Designing a minibinder for an Arc-like DNA binding domain-containing protein

The target is an Arc-like DNA binding domain-containing protein from the Azotobacter group.

Target sequence: MSRTDSHFNLRLPKELKVKLTAAARENDRSTTTEAIARLGETFARQDIVEAKAARDALVVELSNALQAGLSAAEDLGEVRNALQEAQRVSDAKLASLRPTKENEPKQ

Starting binder sequence: MREEFERLRREARRLIREAERQGEELFALVAEQFLKIAEAWMGGVEKLEAEGAPEEEIERAKRQVRESMRNARRAERRIRRELARNQ

Predicted starting complex, target first:
């Protein structure tokens, strides 16, 4: 046990302990090492999920802002033209930024 | 209003450069587009003022400038938070 590691105790449901022990054996490592790896994966996956949600929300917010602006600019031709151009540029660039394949999103 | 918009523009440009530096093309695009919306309305207000448009029309456009700047600042805060997470 490392001098820098901390200890705490967890009670695990029997079913989880069985699964964790089996996974550790399959990966040829200790139950503790397996648990640390799986906890690390969980937090890393959460970061990926949160990053995707932030990106999706920003795209939706931009689309809504452009639509609201176009609606409000009905009588202001130069403003409307600028917003239509911004929308065209946005749509084209978003299409070119298609997400990578499912197995590993970017960070 | 023009002073506040210029402050927004400078902040957005710094954010866009940082997003580009990190390879975050989506964040750079979003920040740029929100800036363009505010810029369009700012230009609209200035043109209406120069042409002597009715005060009600000018005030309506000014409301749109304020709203677009609020939207841009909200998006910038979220983008800035995400860029900080990458470091």

Every structure here, and every gain, loss or unchanged result, is computed rather than measured.

1. Problem: The starting binder serves as the parent sequence, the best so far. Phe27, in its second helix, lies against the target's Arg55 and Leu58. What is the likely effect of Phe27→Trp? Solution: Likely a large loss in binding, so the parent stays. The design cannot be placed reliably on the target. The larger indole ring may not fit this site.

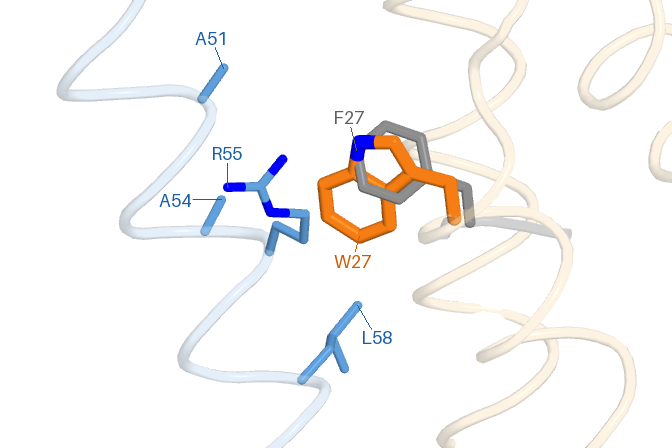
Phe27→Trp beside target Ala51, Ala54, Arg55 and Leu58, with the old side chain gray, the new one orange and target residues blue. Each close-up shows one of several predicted models, with close polar atoms joined by dashes; the discussion ignores those that don't recur across predictions.

2. Problem: Asn71, in the binder's third helix, just grazes the target's Ala65. Does Asn71→His help or hurt predicted binding? Solution: It hurts badly and is discarded. No dependable complex emerges. So faint an original contact explains little, though a rigid ring could be awkward this close to the target helix.

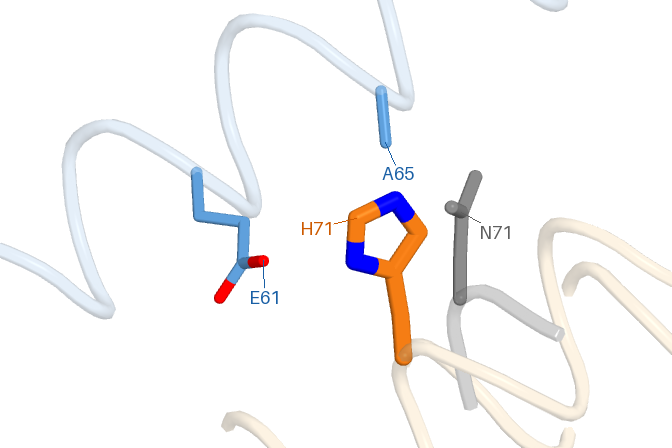
Asn71→His beside target Glu61 and Ala65.

3. Problem: Leu48, in the binder's second helix, rests on Leu76 in a target loop. Is predicted binding better after Leu48→Met, or not? Solution: Not better; it is about unchanged, and leucine stays. Methionine keeps the Leu76 contact, as suits an exchange of similarly sized nonpolar side chains.

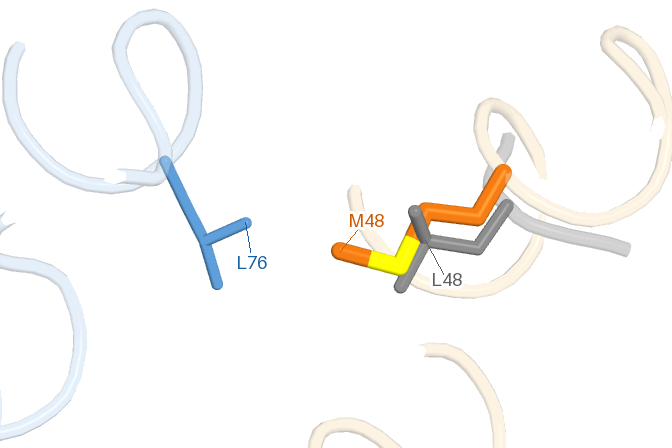
Leu48→Met beside target Leu76.

4. Problem: Ala61, in the binder's third helix, has no stable contact with the target. What is the likely effect of Ala61→Val? Solution: Likely a gain in binding, and this design becomes the parent sequence. Val61 only brushes the target's Leu76, but binder Trp41 now also meets target Gly69 and Leu83, and binder Arg60 hydrogen-bonds to the backbone of target Ala72. A little more nonpolar bulk may help seat these neighbors.

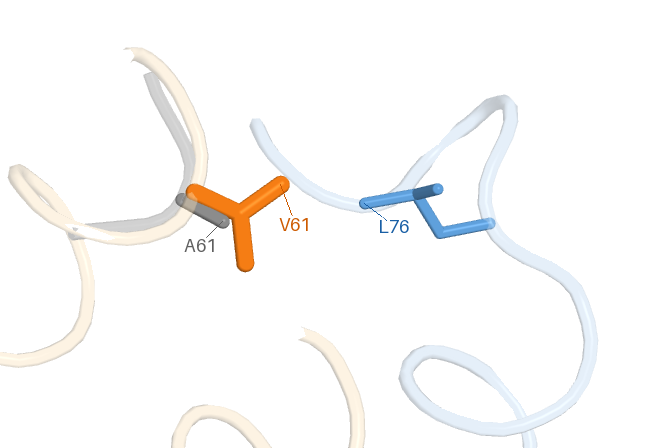
Ala61→Val beside target Leu76.

5. Problem: Gln64, also in the binder's third helix, sits against the target's Ala72. Does Gln64→His help or hurt predicted binding? Solution: It helps, and the parent sequence now carries both Val61 and His64. Histidine touches Ala72 more lightly than glutamine does, so the contacts do not account for the gain.

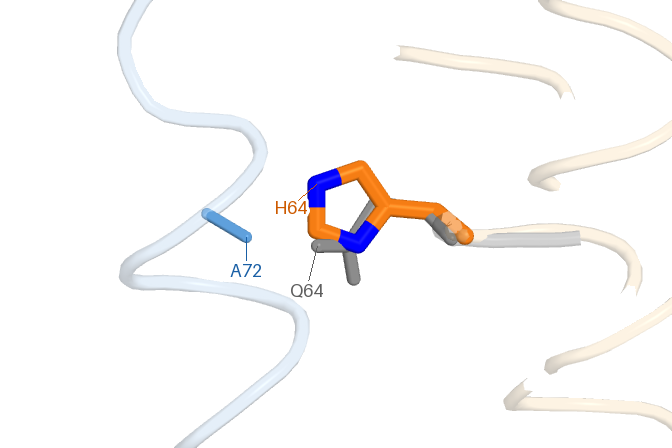
Gln64→His beside target Ala72.

6. Problem: Leu29, in the binder's second helix, leans on the target's Lys93 and Leu94. Is predicted binding better after Leu29→Tyr, or not? Solution: It is much worse, so leucine stays. Tyrosine keeps those partners, adds target Ser90 and Leu97, and hydrogen-bonds to the Ser90 backbone. However, binder Leu26 loses target Leu97, and binder Leu48 loses target Leu76. The ring may win its contacts by displacing better-fitting neighbors.

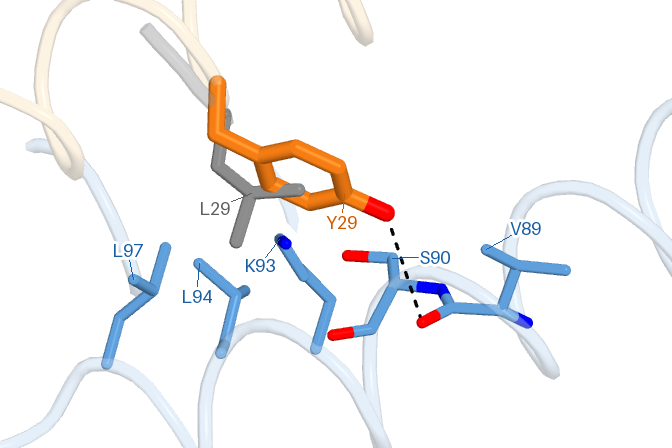
Leu29→Tyr beside target Val89, Ser90, Lys93, Leu94 and Leu97.

7. Problem: Phe34, midway along the binder's second helix, covers the target's Glu61, Leu62 and Ala65. What is the likely effect of Phe34→Leu? Solution: Likely no real change, and the parent is kept. Leucine retains only Leu62. Binder Gln33 gains target Val89, while binder Ala40 and Leu48 lose target Leu83 and Leu76, respectively. Nonpolar contact with Leu62 may be all this position needs.

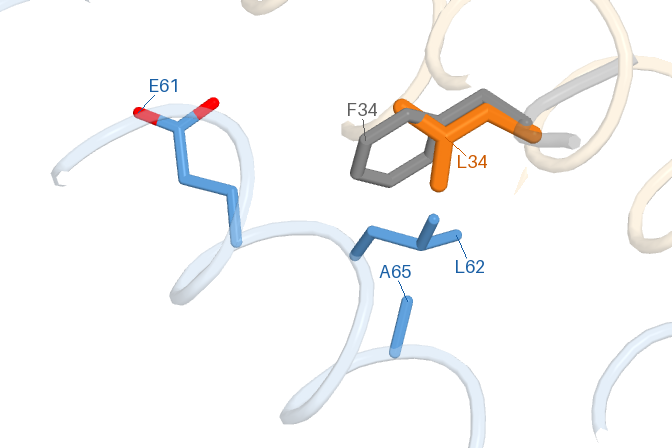
Phe34→Leu beside target Glu61, Leu62 and Ala65.

8. Problem: Glu82, late in the binder's third helix, lies against the target's Ala54. Does Glu82→Lys help or hurt predicted binding? Solution: It hurts greatly and is dropped. Lysine forms a salt bridge with target Asp47, and the binder shifts position. Binder Glu24 and Phe27 both lose target Arg55, and binder Leu26 loses target Leu97. The reversed charge may draw the binder toward Asp47 and out of a better fit.

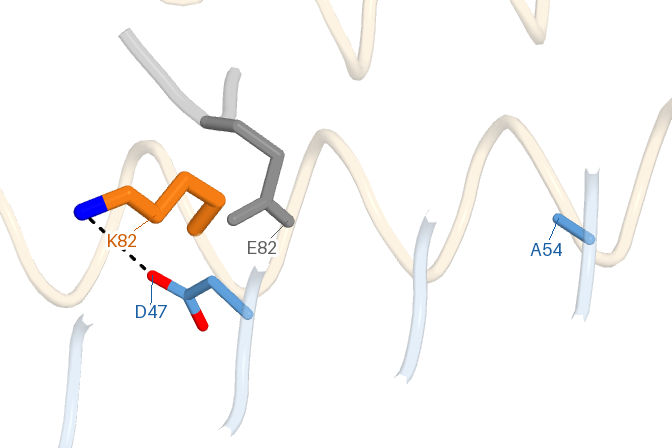
Glu82→Lys beside target Asp47 and Ala54.

9. Problem: The parent's Phe27 still meets the target's Arg55 and Leu58. Is predicted binding better after Phe27→Met, or not? Solution: Not better; it stays about level, so phenylalanine remains. Methionine touches only Leu58, binder Glu82 gains a salt bridge with target Arg55, and binder Leu48 loses target Leu76. Together with the tryptophan result, this suggests a site that limits bulk but does not require a ring.

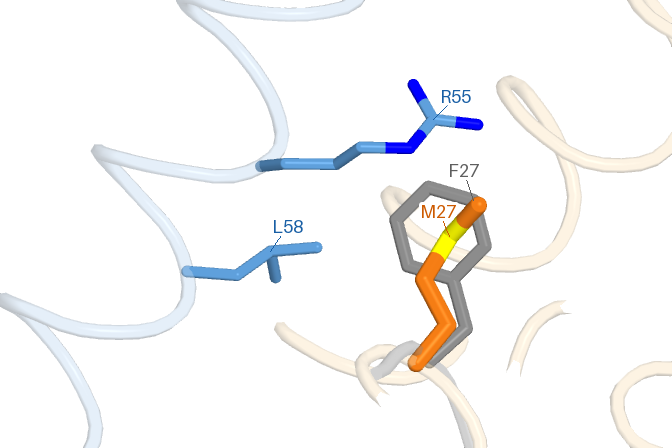
Phe27→Met beside target Arg55 and Leu58.

10. Problem: Lys47, in the binder's second helix, rests against the target's Glu78. What is the likely effect of Lys47→Tyr? Solution: Likely a steep loss in binding, so lysine stays. Tyrosine finds no lasting partner, and binder Trp41 loses target Leu76. A flexible, positive side chain probably suits this acidic neighborhood better than a stiff ring that may also disturb the tryptophan's fit.

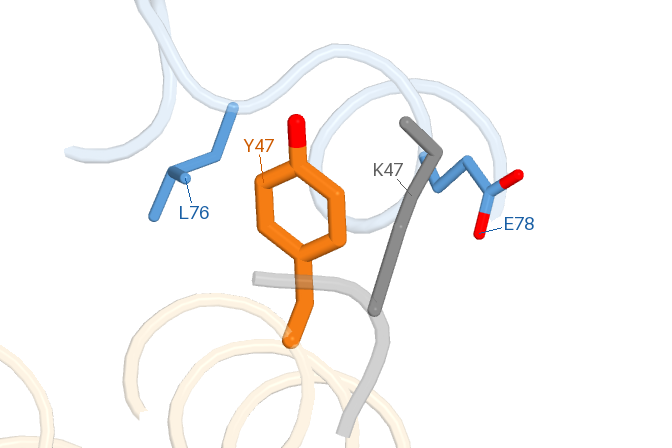
Lys47→Tyr beside target Leu76 and Glu78.

11. Problem: The parent's Leu48 contacts the target's Leu76. Does Leu48→Pro help or hurt predicted binding? Solution: Neither, and the parent is unchanged. Proline makes no persistent target contact, and binder Lys47 loses target Glu78. With methionine also tolerated, position 48 seems to contribute little, although proline generally destabilizes helices. Losing the Glu78 contact is also unlikely to be the whole explanation for Lys47→Tyr.

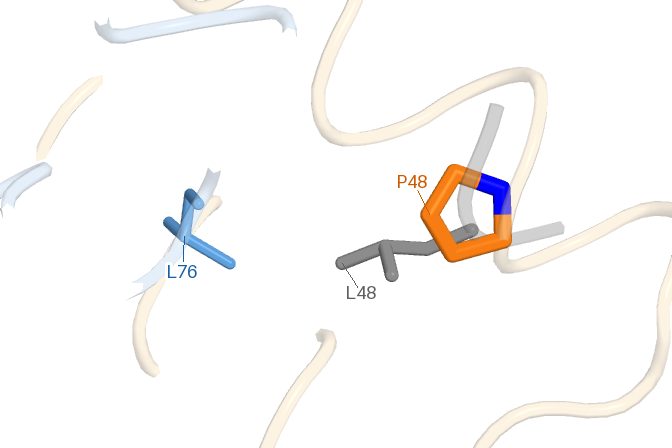
Leu48→Pro beside target Leu76.

12. Problem: Trp41, in the binder's second helix, nestles among the target's Gly69, Ala72, Ala73, Leu76, Val79 and Leu83. Is predicted binding better after Trp41→Ile, or not? Solution: It is far worse, and tryptophan is retained. The design has no trustworthy bound arrangement. The target's small glycine and alanines probably leave a broad nonpolar hollow that an indole fills and isoleucine cannot.

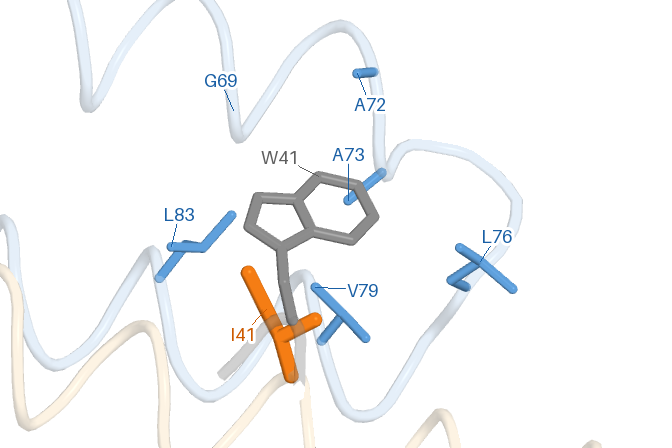
Trp41→Ile, overlaid on the parent's pose, beside target Gly69, Ala72, Ala73, Leu76, Val79 and Leu83.

13. Problem: The parent's Val61 lightly brushes the target's Leu76. What is the likely effect of Val61→Glu? Solution: Likely a large loss in binding, so valine stays. The binder's placement becomes uncertain. Since alanine is workable here and valine is better, the site appears to favor a compact nonpolar group, and a carboxylate may be costly to shield from water.

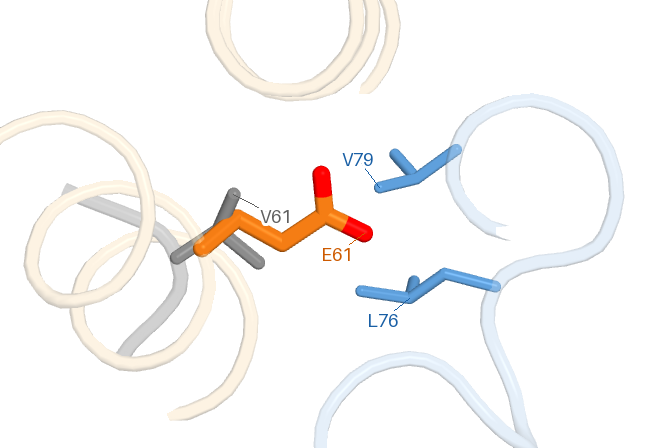
Val61→Glu, overlaid on the parent's pose, beside target Leu76 and Val79.

14. Problem: Gly43, in the binder's second helix, makes no regular contact with the target. Does Gly43→Ala help or hurt predicted binding? Solution: Neither, and glycine remains. Alanine does not engage the target either. It usually favors a helix more than glycine does, but no benefit shows here.

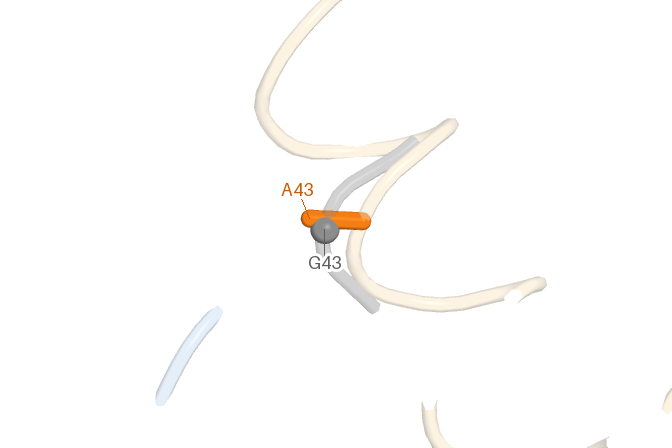
Gly43→Ala, with no target residue close enough to draw.

15. Problem: Arg85, near the end of the binder's third helix, forms a salt bridge with the target's Glu50. Is predicted binding better after Arg85→Glu, or not? Solution: Not better; it is essentially unchanged, and arginine stays. The bridge disappears with nothing in its place. This outlying charge pair is probably exposed to water and worth little.

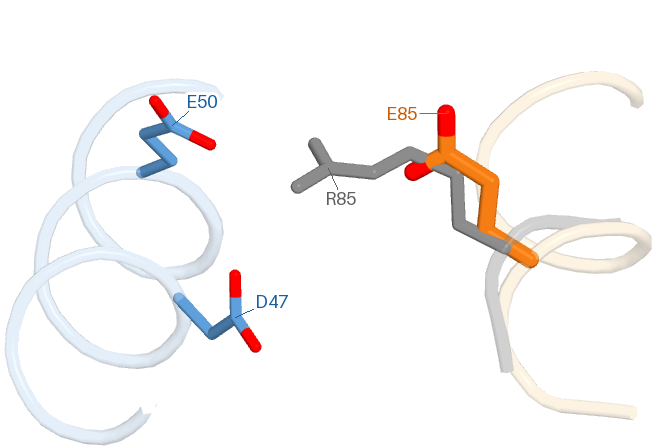
Arg85→Glu beside target Asp47 and Glu50.

16. Problem: Lys36, in the binder's second helix, has no consistent partner on the target. What is the likely effect of Lys36→Tyr? Solution: Likely no real change, so the mutation is not kept. Tyrosine settles against target Ala82 and Ala86, but binder Ile37 loses target Ala65 and binder Ala40 loses target Leu83. The new and lost packing may cancel.

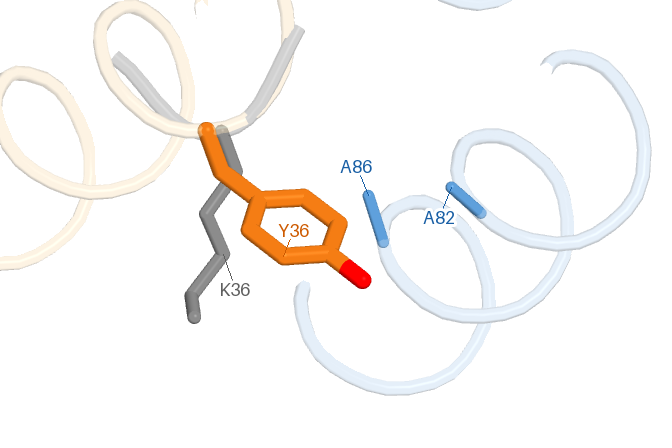
Lys36→Tyr beside target Ala82 and Ala86.

17. Problem: Glu32, in the binder's second helix, makes only glancing contact with the target's Lys93. Does Glu32→Gln help or hurt predicted binding? Solution: Neither, and the parent stands. Glutamine holds no target contact, binder Gln33 gains a hydrogen bond to target Ser90, and binder Leu48 loses target Leu76. The negative charge at position 32 seems dispensable.

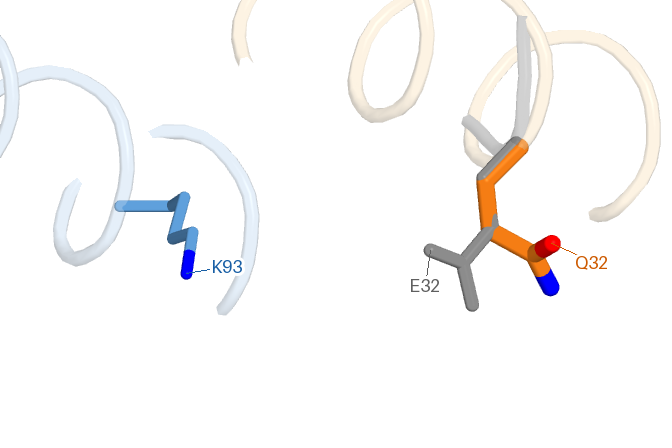
Glu32→Gln beside target Lys93.

18. Problem: Ile79, in the binder's third helix, presses on the target's Leu58. Is predicted binding better after Ile79→Ala, or not? Solution: It is much worse, so isoleucine stays. Alanine no longer reaches Leu58. Binder Phe27 gains target Ala54 and binder Arg74 forms a salt bridge with target Glu61, but binder Leu26, Ile37 and Ala40 lose target Leu97, Ala65 and Leu83, respectively. A gap beside Leu58 may unsettle packing along the whole interface.

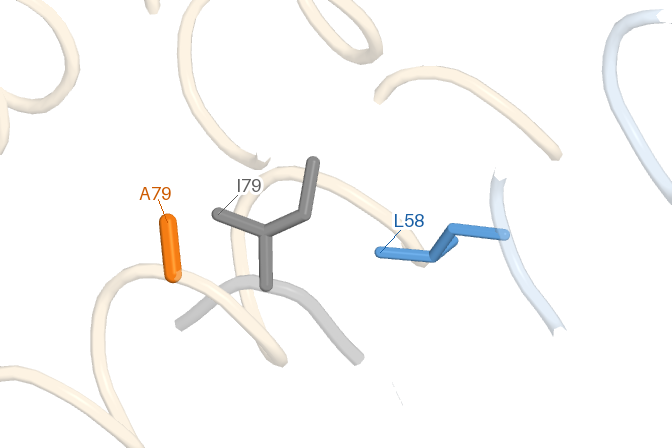
Ile79→Ala beside target Leu58.

The best design overall is design 5, which carries Ala61→Val and Gln64→His. It is predicted to bind far better than the starting binder, and its interface is modelled with confidence.

Final binder sequence: MREEFERLRREARRLIREAERQGEELFALVAEQFLKIAEAWMGGVEKLEAEGAPEEEIERVKRHVRESMRNARRAERRIRRELARNQ

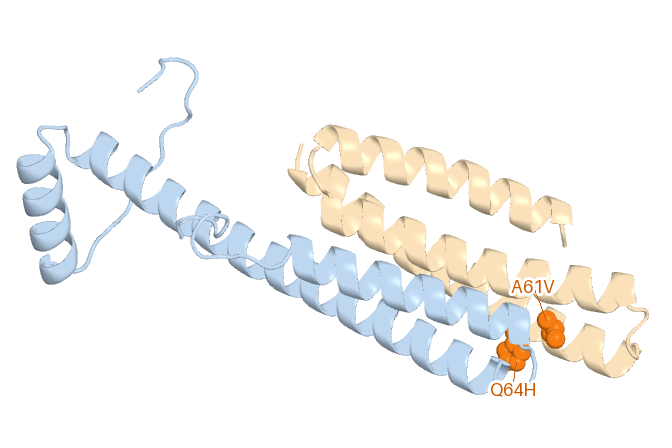
The final complex, with the target pale blue, the binder pale orange and the side chains that differ from the start as orange spheres.

The predictions favor a binder that lays a nonpolar helical face along the target's helices, with side chains matched to the space available. Binder position 41 wants the broad ring of tryptophan, set among target Gly69, Ala72, Ala73, Leu76, Val79 and Leu83. Nearby, the binder does best with valine at 61 and histidine at 64, and with lysine rather than tyrosine at 47 and asparagine rather than histidine at 71.

Around target Leu58 and Leu62, medium to large nonpolar binder residues are favored: isoleucine at 79, phenylalanine or methionine at 27, and phenylalanine or leucine at 34. Leucine suits binder position 29, against target Lys93 and Leu94. Binder Leu26, Val30 and Ile37 complete this face in the model, though none is mutated here. Binder positions 32, 36, 43, 48 and 85 tolerate the substitutions tried.

The predictions argue against larger rings at binder positions 27 and 29, smaller side chains at 41 and 79, a negative charge at 61 and a positive one at 82. They give no reward for a new hydrogen bond or salt bridge that comes at the expense of existing packing.